# A helical minibinder for a Pseudictyota dubia GST C-terminal domain protein

A phenylalanine, followed in its loop by a methionine and an aspartate, marks one edge of the site on this target, a GST C-terminal domain-containing protein from Pseudictyota dubia.

Target sequence: MQRYAAKKAGFYPTDDIDALVCDECCDTLEEFLLKFPFAAKDEEEKKAKRAEFVKGPMTEISKFIEQKIQDAGGKGFVASGPSVADIMLMVNVKSVESGFMDYINTDFYTNYPGITAVTTAMKEHPKVKAYYDSLN

Starting binder, 64 residues: MSEFEKIAKAVRKLLKEAIKEAKEGGDDPKDVFYEKFLKLLPKIDDKDEKAFLMEQFLEYMEEL

Predicted structure:
Amino acid sequence: MQRYAAKKAGFYPTDDIDALVCDECCDTLEEFLLKFPFAAKDEEEKKAKRAEFVKGPMTEISKFIEQKIQDAGGKGFVASGPSVADIMLMVNVKSVESGFMDYINTDFYTNYPGITAVTTAMKEHPKVKAYYDSLN
Amino acid sequence: MSEFEKIAKAVRKLLKEAIKEAKEGGDDPKDVFYEKFLKLLPKIDDKDEKAFLMEQFLEYMEEL
Repeated sequence: MQRYAAKKAGFYPTDDIDALVCDECCDTLEEFLLKFPFAAKDEEEKKAKRAEFVKGPMTEISKFIEQKIQDAGGKGFVASGPSVADIMLMVNVKSVESGFMDYINTDFYTNYPGITAVTTAMKEHPKVKAYYDSLN
Repeated sequence: MSEFEKIAKAVRKLLKEAIKEAKEGGDDPKDVFYEKFLKLLPKIDDKDEKAFLMEQFLEYMEEL
């Protein structure tokens, strides 16, 4: 029976307020991927769609996330430590910085010091490192 | 099999299908894979599992 299998990674907050913030941020960070315009009929359309995404949803999501980080004191999304929202943020940031999203500036997040600080700190966090190590 | 293992297997299957379909259709395999991912992502309700799915997706996209 696999009922007690792999289990939660332990990143979901136990405090009710922290959980609400985490859920809101997770939903917002998921929207980044859901709205990203990968599909296009040619490179000209791809470039145009991605330019509109940067000006619209990407900017709006980034401003929202930046404000939430600042509201939380700059250490991540919740006071109890790293949460799954911080993991989803790292995925979104890595998606941009890796360069596989053509026509998106890889330095976009230099405009968002809270996002930059959190993602940099999370790379070195022992609990986050343990999570990524378990994926291999 | 854990939920994370089921997700990893599902992502590998979508990747293989995307590569085959892209080759047959003359499409970019990244675009086809992403489209399949968008159909899978909303089906996962658990936040930890969703984050794992997103990480698996990113890893394969960087390899394509």

That residue is the target's Phe100. Beside it run helices bearing hydrophobic side chains such as Leu33, Met88 and Val91, and acidic ones such as Asp27 and Glu30. The binder meets them mainly with its second and third helices.

All structures and binding effects here are model predictions, and experiments could show otherwise. Each design makes one or more swaps in the template, meaning the best binder up to that point.

## P42Q

The binder's Pro42, in helix 2, only grazes the target's Glu30 and Leu34. The P42Q variant should bind far more tightly than the starting design, and it becomes the template.

Gln42 rests against target Leu34, and binder Leu38 reaches target Leu33, although a couple of other contacts fade. Proline cannot donate a backbone hydrogen bond, so replacing it may let the helix settle better against the target.

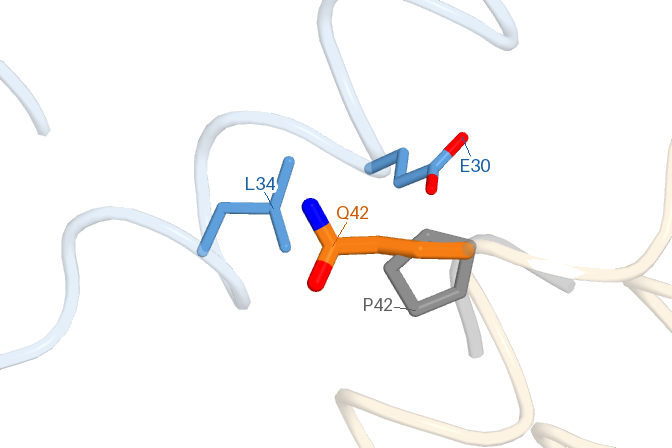
P42Q near the target's Glu30 and Leu34, with the old side chain in gray, the new one in orange and target residues in blue. Dashes in these pictures mark polar contacts in a single prediction; the text follows the consensus of the predictions, so the two can differ.

## D31T/Q42Y/M61L

In helix 2, the binder's Asp31 touches target Phe38 and Gln42 touches target Leu34, while Met61 in helix 3 lies against target Phe38 and Phe100. With all three swapped, predicted affinity falls steeply.

The model finds no reliable placement for this binder. Lost charge, added bulk or a less flexible side chain could each be responsible.

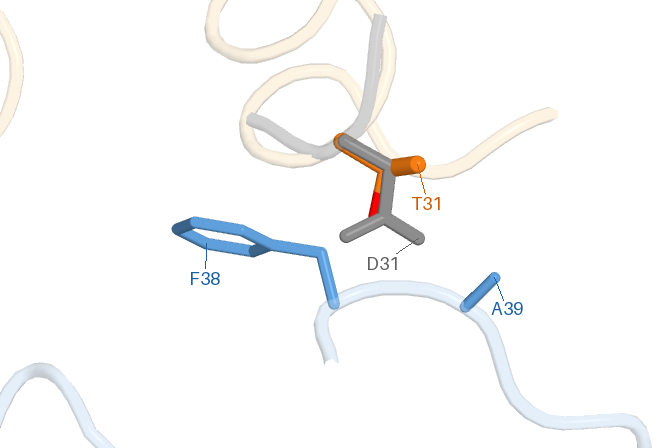
D31T beside the target's Phe38 and Ala39.

## E3Y

Glu3, near the start of the binder's first helix, has no lasting contact with the target. It would seem from the prediction that E3Y leaves affinity much lower.

No convincing complex emerges, and the contacts do not explain why.

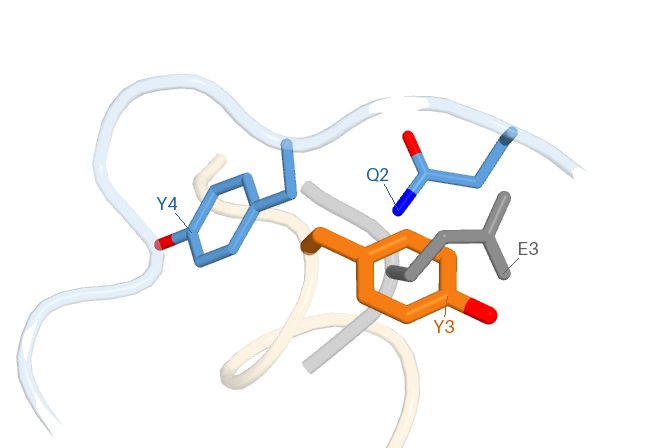
E3Y laid onto the template's pose, near the target's Gln2 and Tyr4.

## E55R/F57W/L58M

These swaps all fall in binder helix 3. Glu55 touches the target's Ile87 and Val91 and hydrogen-bonds to its Tyr132, Phe57 touches target Phe100, and Leu58 meets target Val91, Lys94 and Phe100. The variant is expected to bind more tightly than the template and takes its place.

Trp57 spreads across the target's Leu33, Val91, Ser95, Phe100 and Met101. Arg55 stays against target Ile87 and Tyr132 without the hydrogen bond, and Met58 covers target Met90, Val91 and Lys94. Binder Lys30 also gains a salt bridge to target Asp102. The larger indole ring plausibly fills this hydrophobic patch better, but the design cannot divide the credit among its swaps.

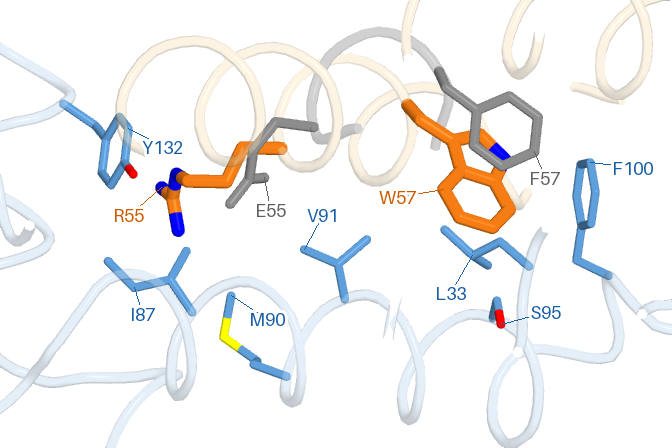
E55R and F57W among the target's Leu33, Ile87, Met90, Val91, Ser95, Phe100 and Tyr132.

## V11A

The binder's Val11 sits in helix 1 and makes no steady target contact. Trimming it to alanine sends computed affinity sharply down.

Ala11 does not reach the target either, yet the salt bridges from binder Lys30 to target Asp102 and from binder Asp31 to target Arg50 disappear, while another forms elsewhere. Valine may support the packing between the binder's helices and so position the residues that do touch.

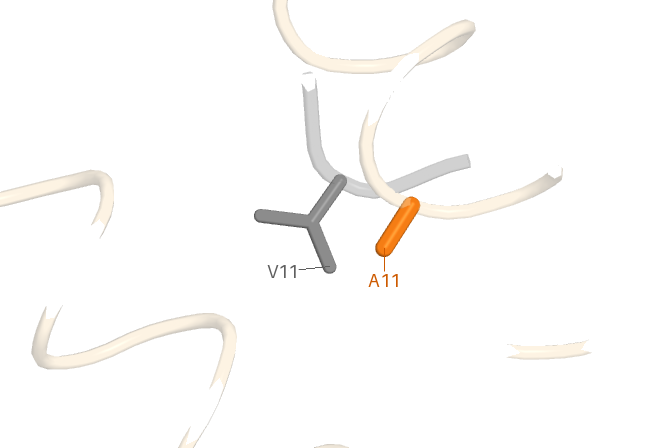
V11A, with no target residue close enough to be drawn.

## K30Y

Lys30, in binder helix 2, leans on target Phe100 and pairs with target Asp102. K30Y appears to leave predicted affinity far lower.

The binder no longer docks with any certainty. Tyrosine offers a ring to Phe100 but no charge to Asp102, which suggests that this spot suits a slender, positive side chain.

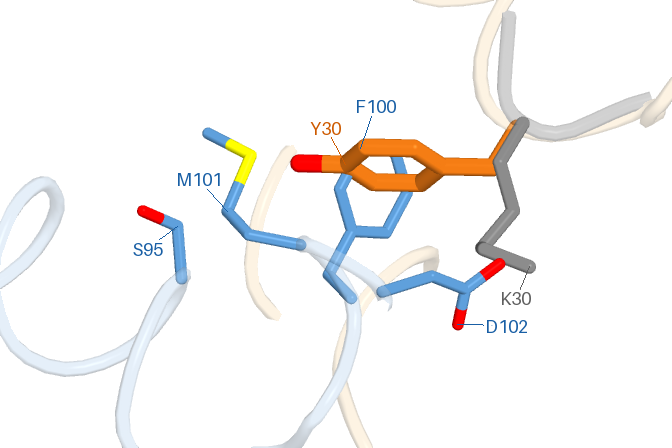
K30Y laid onto the template's pose, beside the target's Ser95, Phe100, Met101 and Asp102.

## Y34M

The binder's Tyr34, in helix 2, hydrogen-bonds to the backbone of target Leu33 and touches that residue along with target Phe36, Phe38 and Met101. In the model, the Y34M variant should bind more tightly, and it is the new template.

Met34 lies against the target's Phe38 and Phe100, and binder Leu38 now reaches target Phe38 too. The hydrogen bond is evidently dispensable. A flexible, nonpolar chain may fit between these aromatic rings more easily than a rigid phenol.

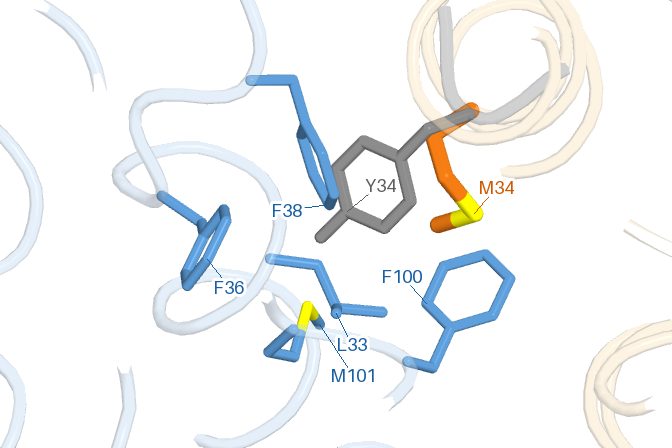
Y34M among the target's Leu33, Phe36, Phe38, Phe100 and Met101.

## W57Q

Trp57 in binder helix 3 spans the target's Leu33, Val91, Ser95, Phe100 and Met101. When glutamine replaces it, modelled affinity drops a long way.

Gln57 hydrogen-bonds to target Ser95 but gives up the hydrophobic packing. One polar bond is probably poor compensation for a buried ring. This isolates the value of tryptophan over glutamine, though not over the original phenylalanine.

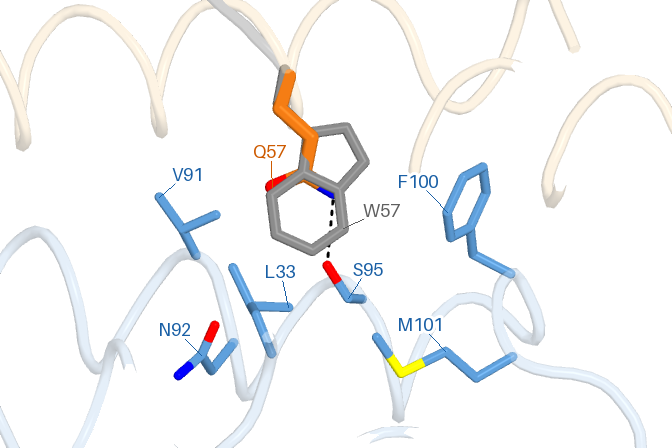
W57Q among the target's Leu33, Val91, Asn92, Ser95, Phe100 and Met101.

## L40H/K47H/M58Y

The binder's Leu40, in helix 2, has no regular target partner. In helix 3, Lys47 touches target Tyr12, Asp23 and Cys26 and forms a salt bridge with target Asp27, while Met58 covers target Met90, Val91 and Lys94. Together, the swaps are predicted to leave affinity much lower.

The binder shifts on the target. His40 makes no steady contact, His47 stays near target Asp23 and Cys26 without the salt bridge, and Tyr58 moves toward target Ser95 and Phe100, hydrogen-bonding to Ser98. A mostly neutral histidine may serve the acidic patch poorly, but the other swaps could matter as much.

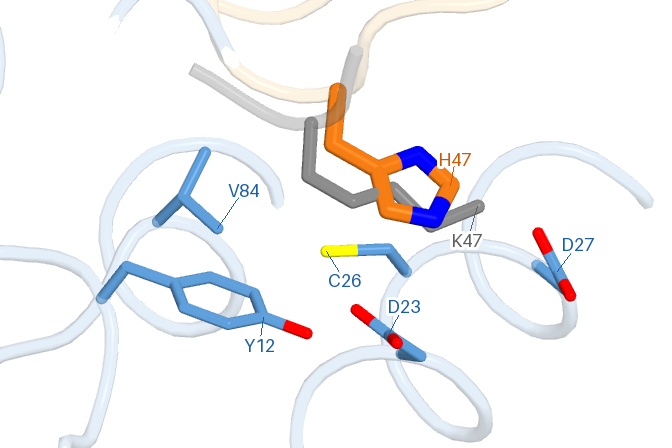
K47H beside the target's Tyr12, Asp23, Cys26, Asp27 and Val84.

## D31Q/K47R/R55N

The binder's Asp31 touches target Phe38 and pairs with target Lys46 and Arg50. Binder Lys47 pairs with target Asp27, and binder Arg55 rests on target Ile87 and Tyr132. This variant should bind far less tightly than the template, according to the model.

Its position on the target is unresolved. Neutralizing Asp31 is a reasonable suspect, although a bulkier Arg47 or shorter Asn55 could also contribute.

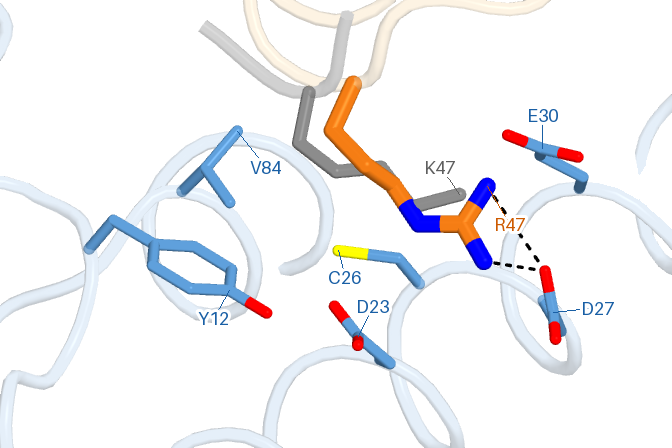
K47R near the target's Tyr12, Asp23, Cys26, Asp27, Glu30 and Val84.

## E35S

Glu35, in binder helix 2, has no persistent contact with the target. With serine there, predicted affinity holds about steady, and the template is unchanged.

Ser35 is just as uninvolved, so neither length nor charge seems important here.

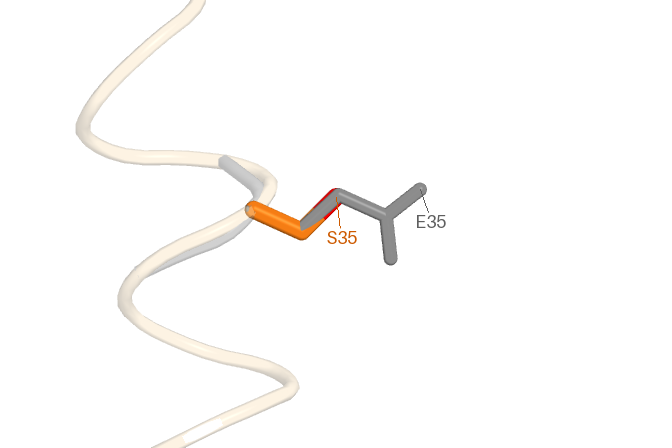
E35S, with no target residue near enough to show.

## F4V/D31T/L41D

Phe4 in binder helix 1 touches target Leu135. In helix 2, Asp31 pairs with target Lys46 and Arg50, and Leu41 lies against target Glu30. These swaps would seem to leave computed affinity far lower.

The model cannot settle on a bound arrangement. Asp41 would put a negative charge near target Glu30, Thr31 cannot form salt bridges, and Val4 has less reach. Every design that changes Asp31 fares badly, but none changes it alone.

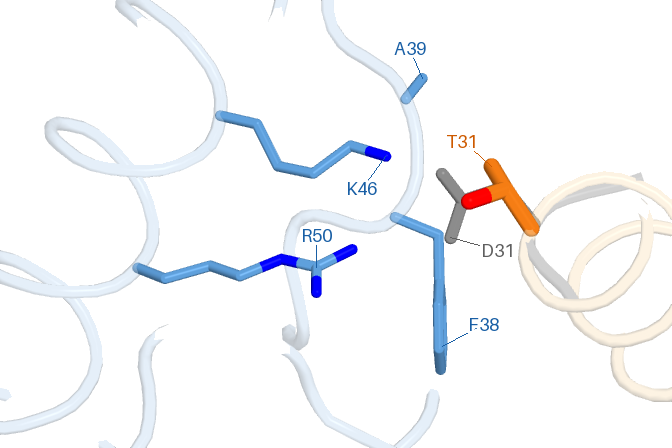
D31T laid onto the template's pose, near the target's Phe38, Ala39, Lys46 and Arg50.

## D46S

The binder's Asp46, in the loop before helix 3, forms a salt bridge with target Lys7. The D46S variant is expected to bind about as well as the template, which stays in place.

Ser46 has no steady partner, and binder Asp48 loses touch with target Gly10 and Val84. These peripheral contacts apparently add little, perhaps because water competes for them.

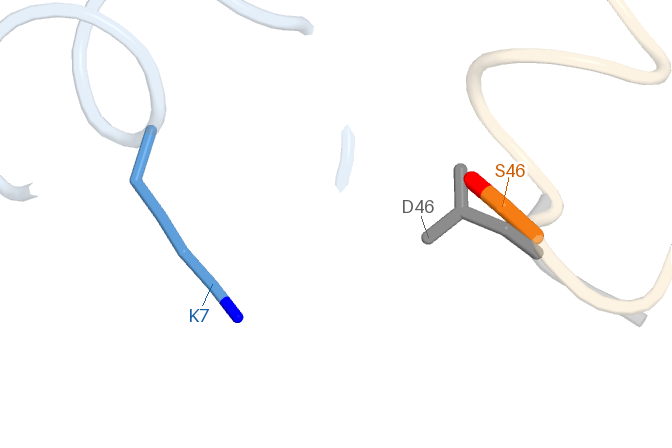
D46S near the target's Lys7.

## K50L

Lys50, in binder helix 3, forms a salt bridge with target Glu30. Swapping in leucine makes predicted affinity plunge.

No dependable pose remains. Leucine could leave the target's carboxylate partly buried without a counter-charge, so this salt bridge looks far more important than the one at binder position 46.

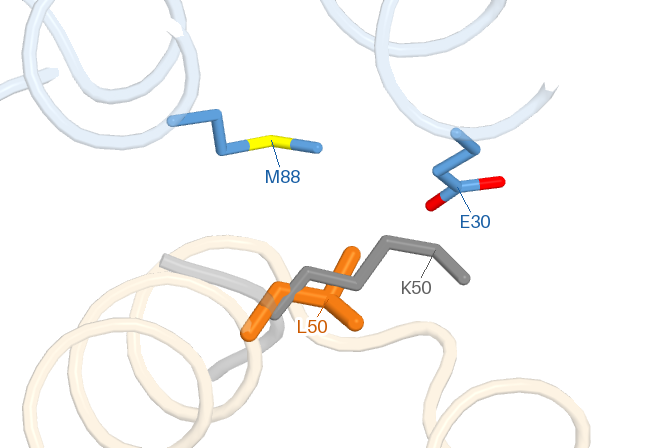
K50L beside the target's Glu30 and Met88.

## L41F

The binder's Leu41, in helix 2, sits against target Glu30. L41F appears to leave modelled affinity much lower.

Phe41 keeps that contact and adds target Leu33, but binder Lys47 pulls away from target Tyr12 and Asp23. The ring may act as a wedge, gaining local contact while disturbing the neighboring helix.

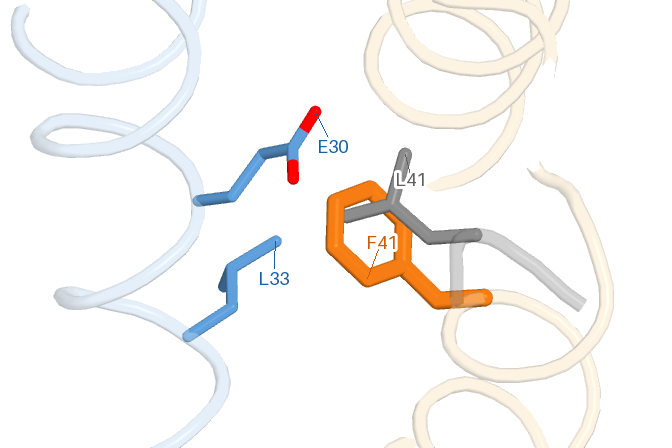
L41F against the target's Glu30 and Leu33.

## L38Y

Leu38, in binder helix 2, nestles among the target's Leu33, Leu34 and Phe38. The L38Y variant should bind far less tightly in the model.

Tyr38 touches the same residues, while binder Gln42 loses target Leu34 and some peripheral contacts lapse. The space is probably too tight or too nonpolar for a phenol.

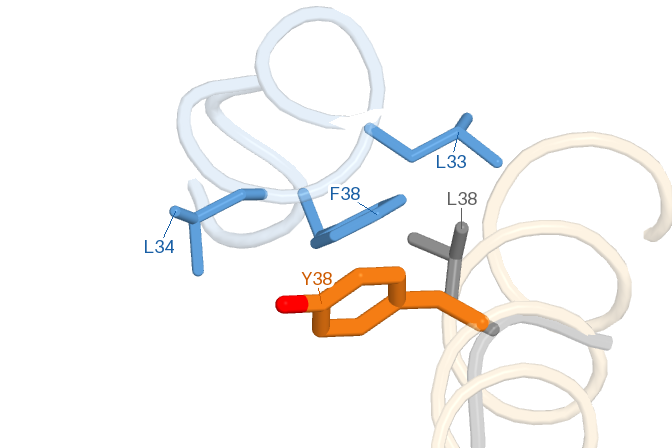
L38Y among the target's Leu33, Leu34 and Phe38.

## L38V

The same binder leucine, touching target Leu33, Leu34 and Phe38, now becomes valine. Predicted affinity stays roughly level, and the template keeps its leucine.

Val38 holds on to target Leu33 and Leu34 but falls short of Phe38. Taken with L38Y, this suggests that the position tolerates a smaller aliphatic group more readily than a larger, more polar one.

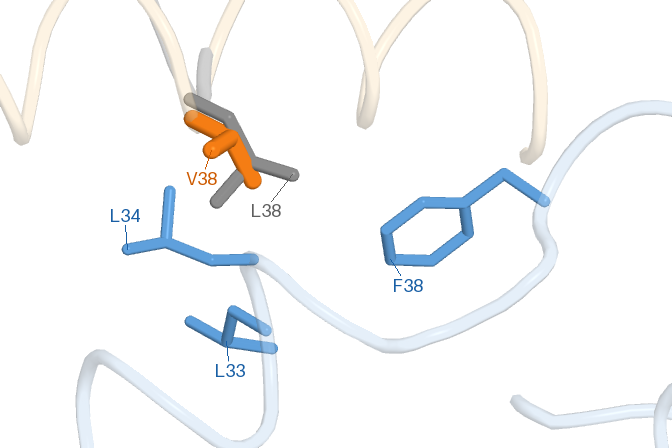
L38V among the target's Leu33, Leu34 and Phe38.

## What the target asks of a binder

The best design overall carries Y34M/P42Q/E55R/F57W/L58M. It is predicted to bind far more tightly than the starting binder, and its modelled interface is confident.

Final binder: MSEFEKIAKAVRKLLKEAIKEAKEGGDDPKDVFMEKFLKLLQKIDDKDEKAFLMRQWMEYMEEL

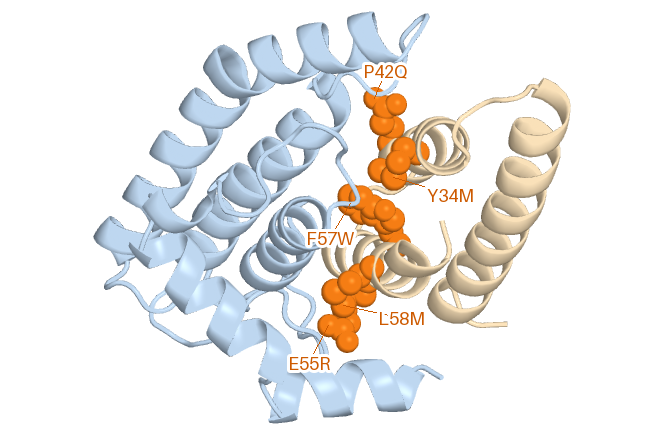
The whole final complex, with the target in pale blue, the binder in pale orange and the side chains that differ from the start as orange spheres.

The predictions favor a hydrophobic center supplied by binder helices 2 and 3. Position 57 suits a large aromatic side chain over the target's Leu33, Val91 and Phe100, with Met54 and Met58 alongside. Position 34 does better with methionine than tyrosine between target Phe38 and Phe100. Position 38 takes leucine or valine, 41 prefers leucine to phenylalanine, and 42 prefers glutamine to proline.

Around that center, the predictions favor matched charges. The clearest cases are binder Lys50 against target Glu30 and binder Lys30 against target Asp102. Binder Lys47 against target Asp27 and binder Asp31 against target Lys46 and Arg50 also look worth keeping, though they are only tested in combinations. Binder positions 35 and 46 both accept serine.

The swaps to avoid are those that put aromatic rings at binder positions 38 or 41, trade Trp57 for a smaller polar residue, or remove either key lysine. Helix 1 also calls for care, since Glu3 and Val11 make no steady target contact, yet the swap tried at each sharply lowers predicted affinity.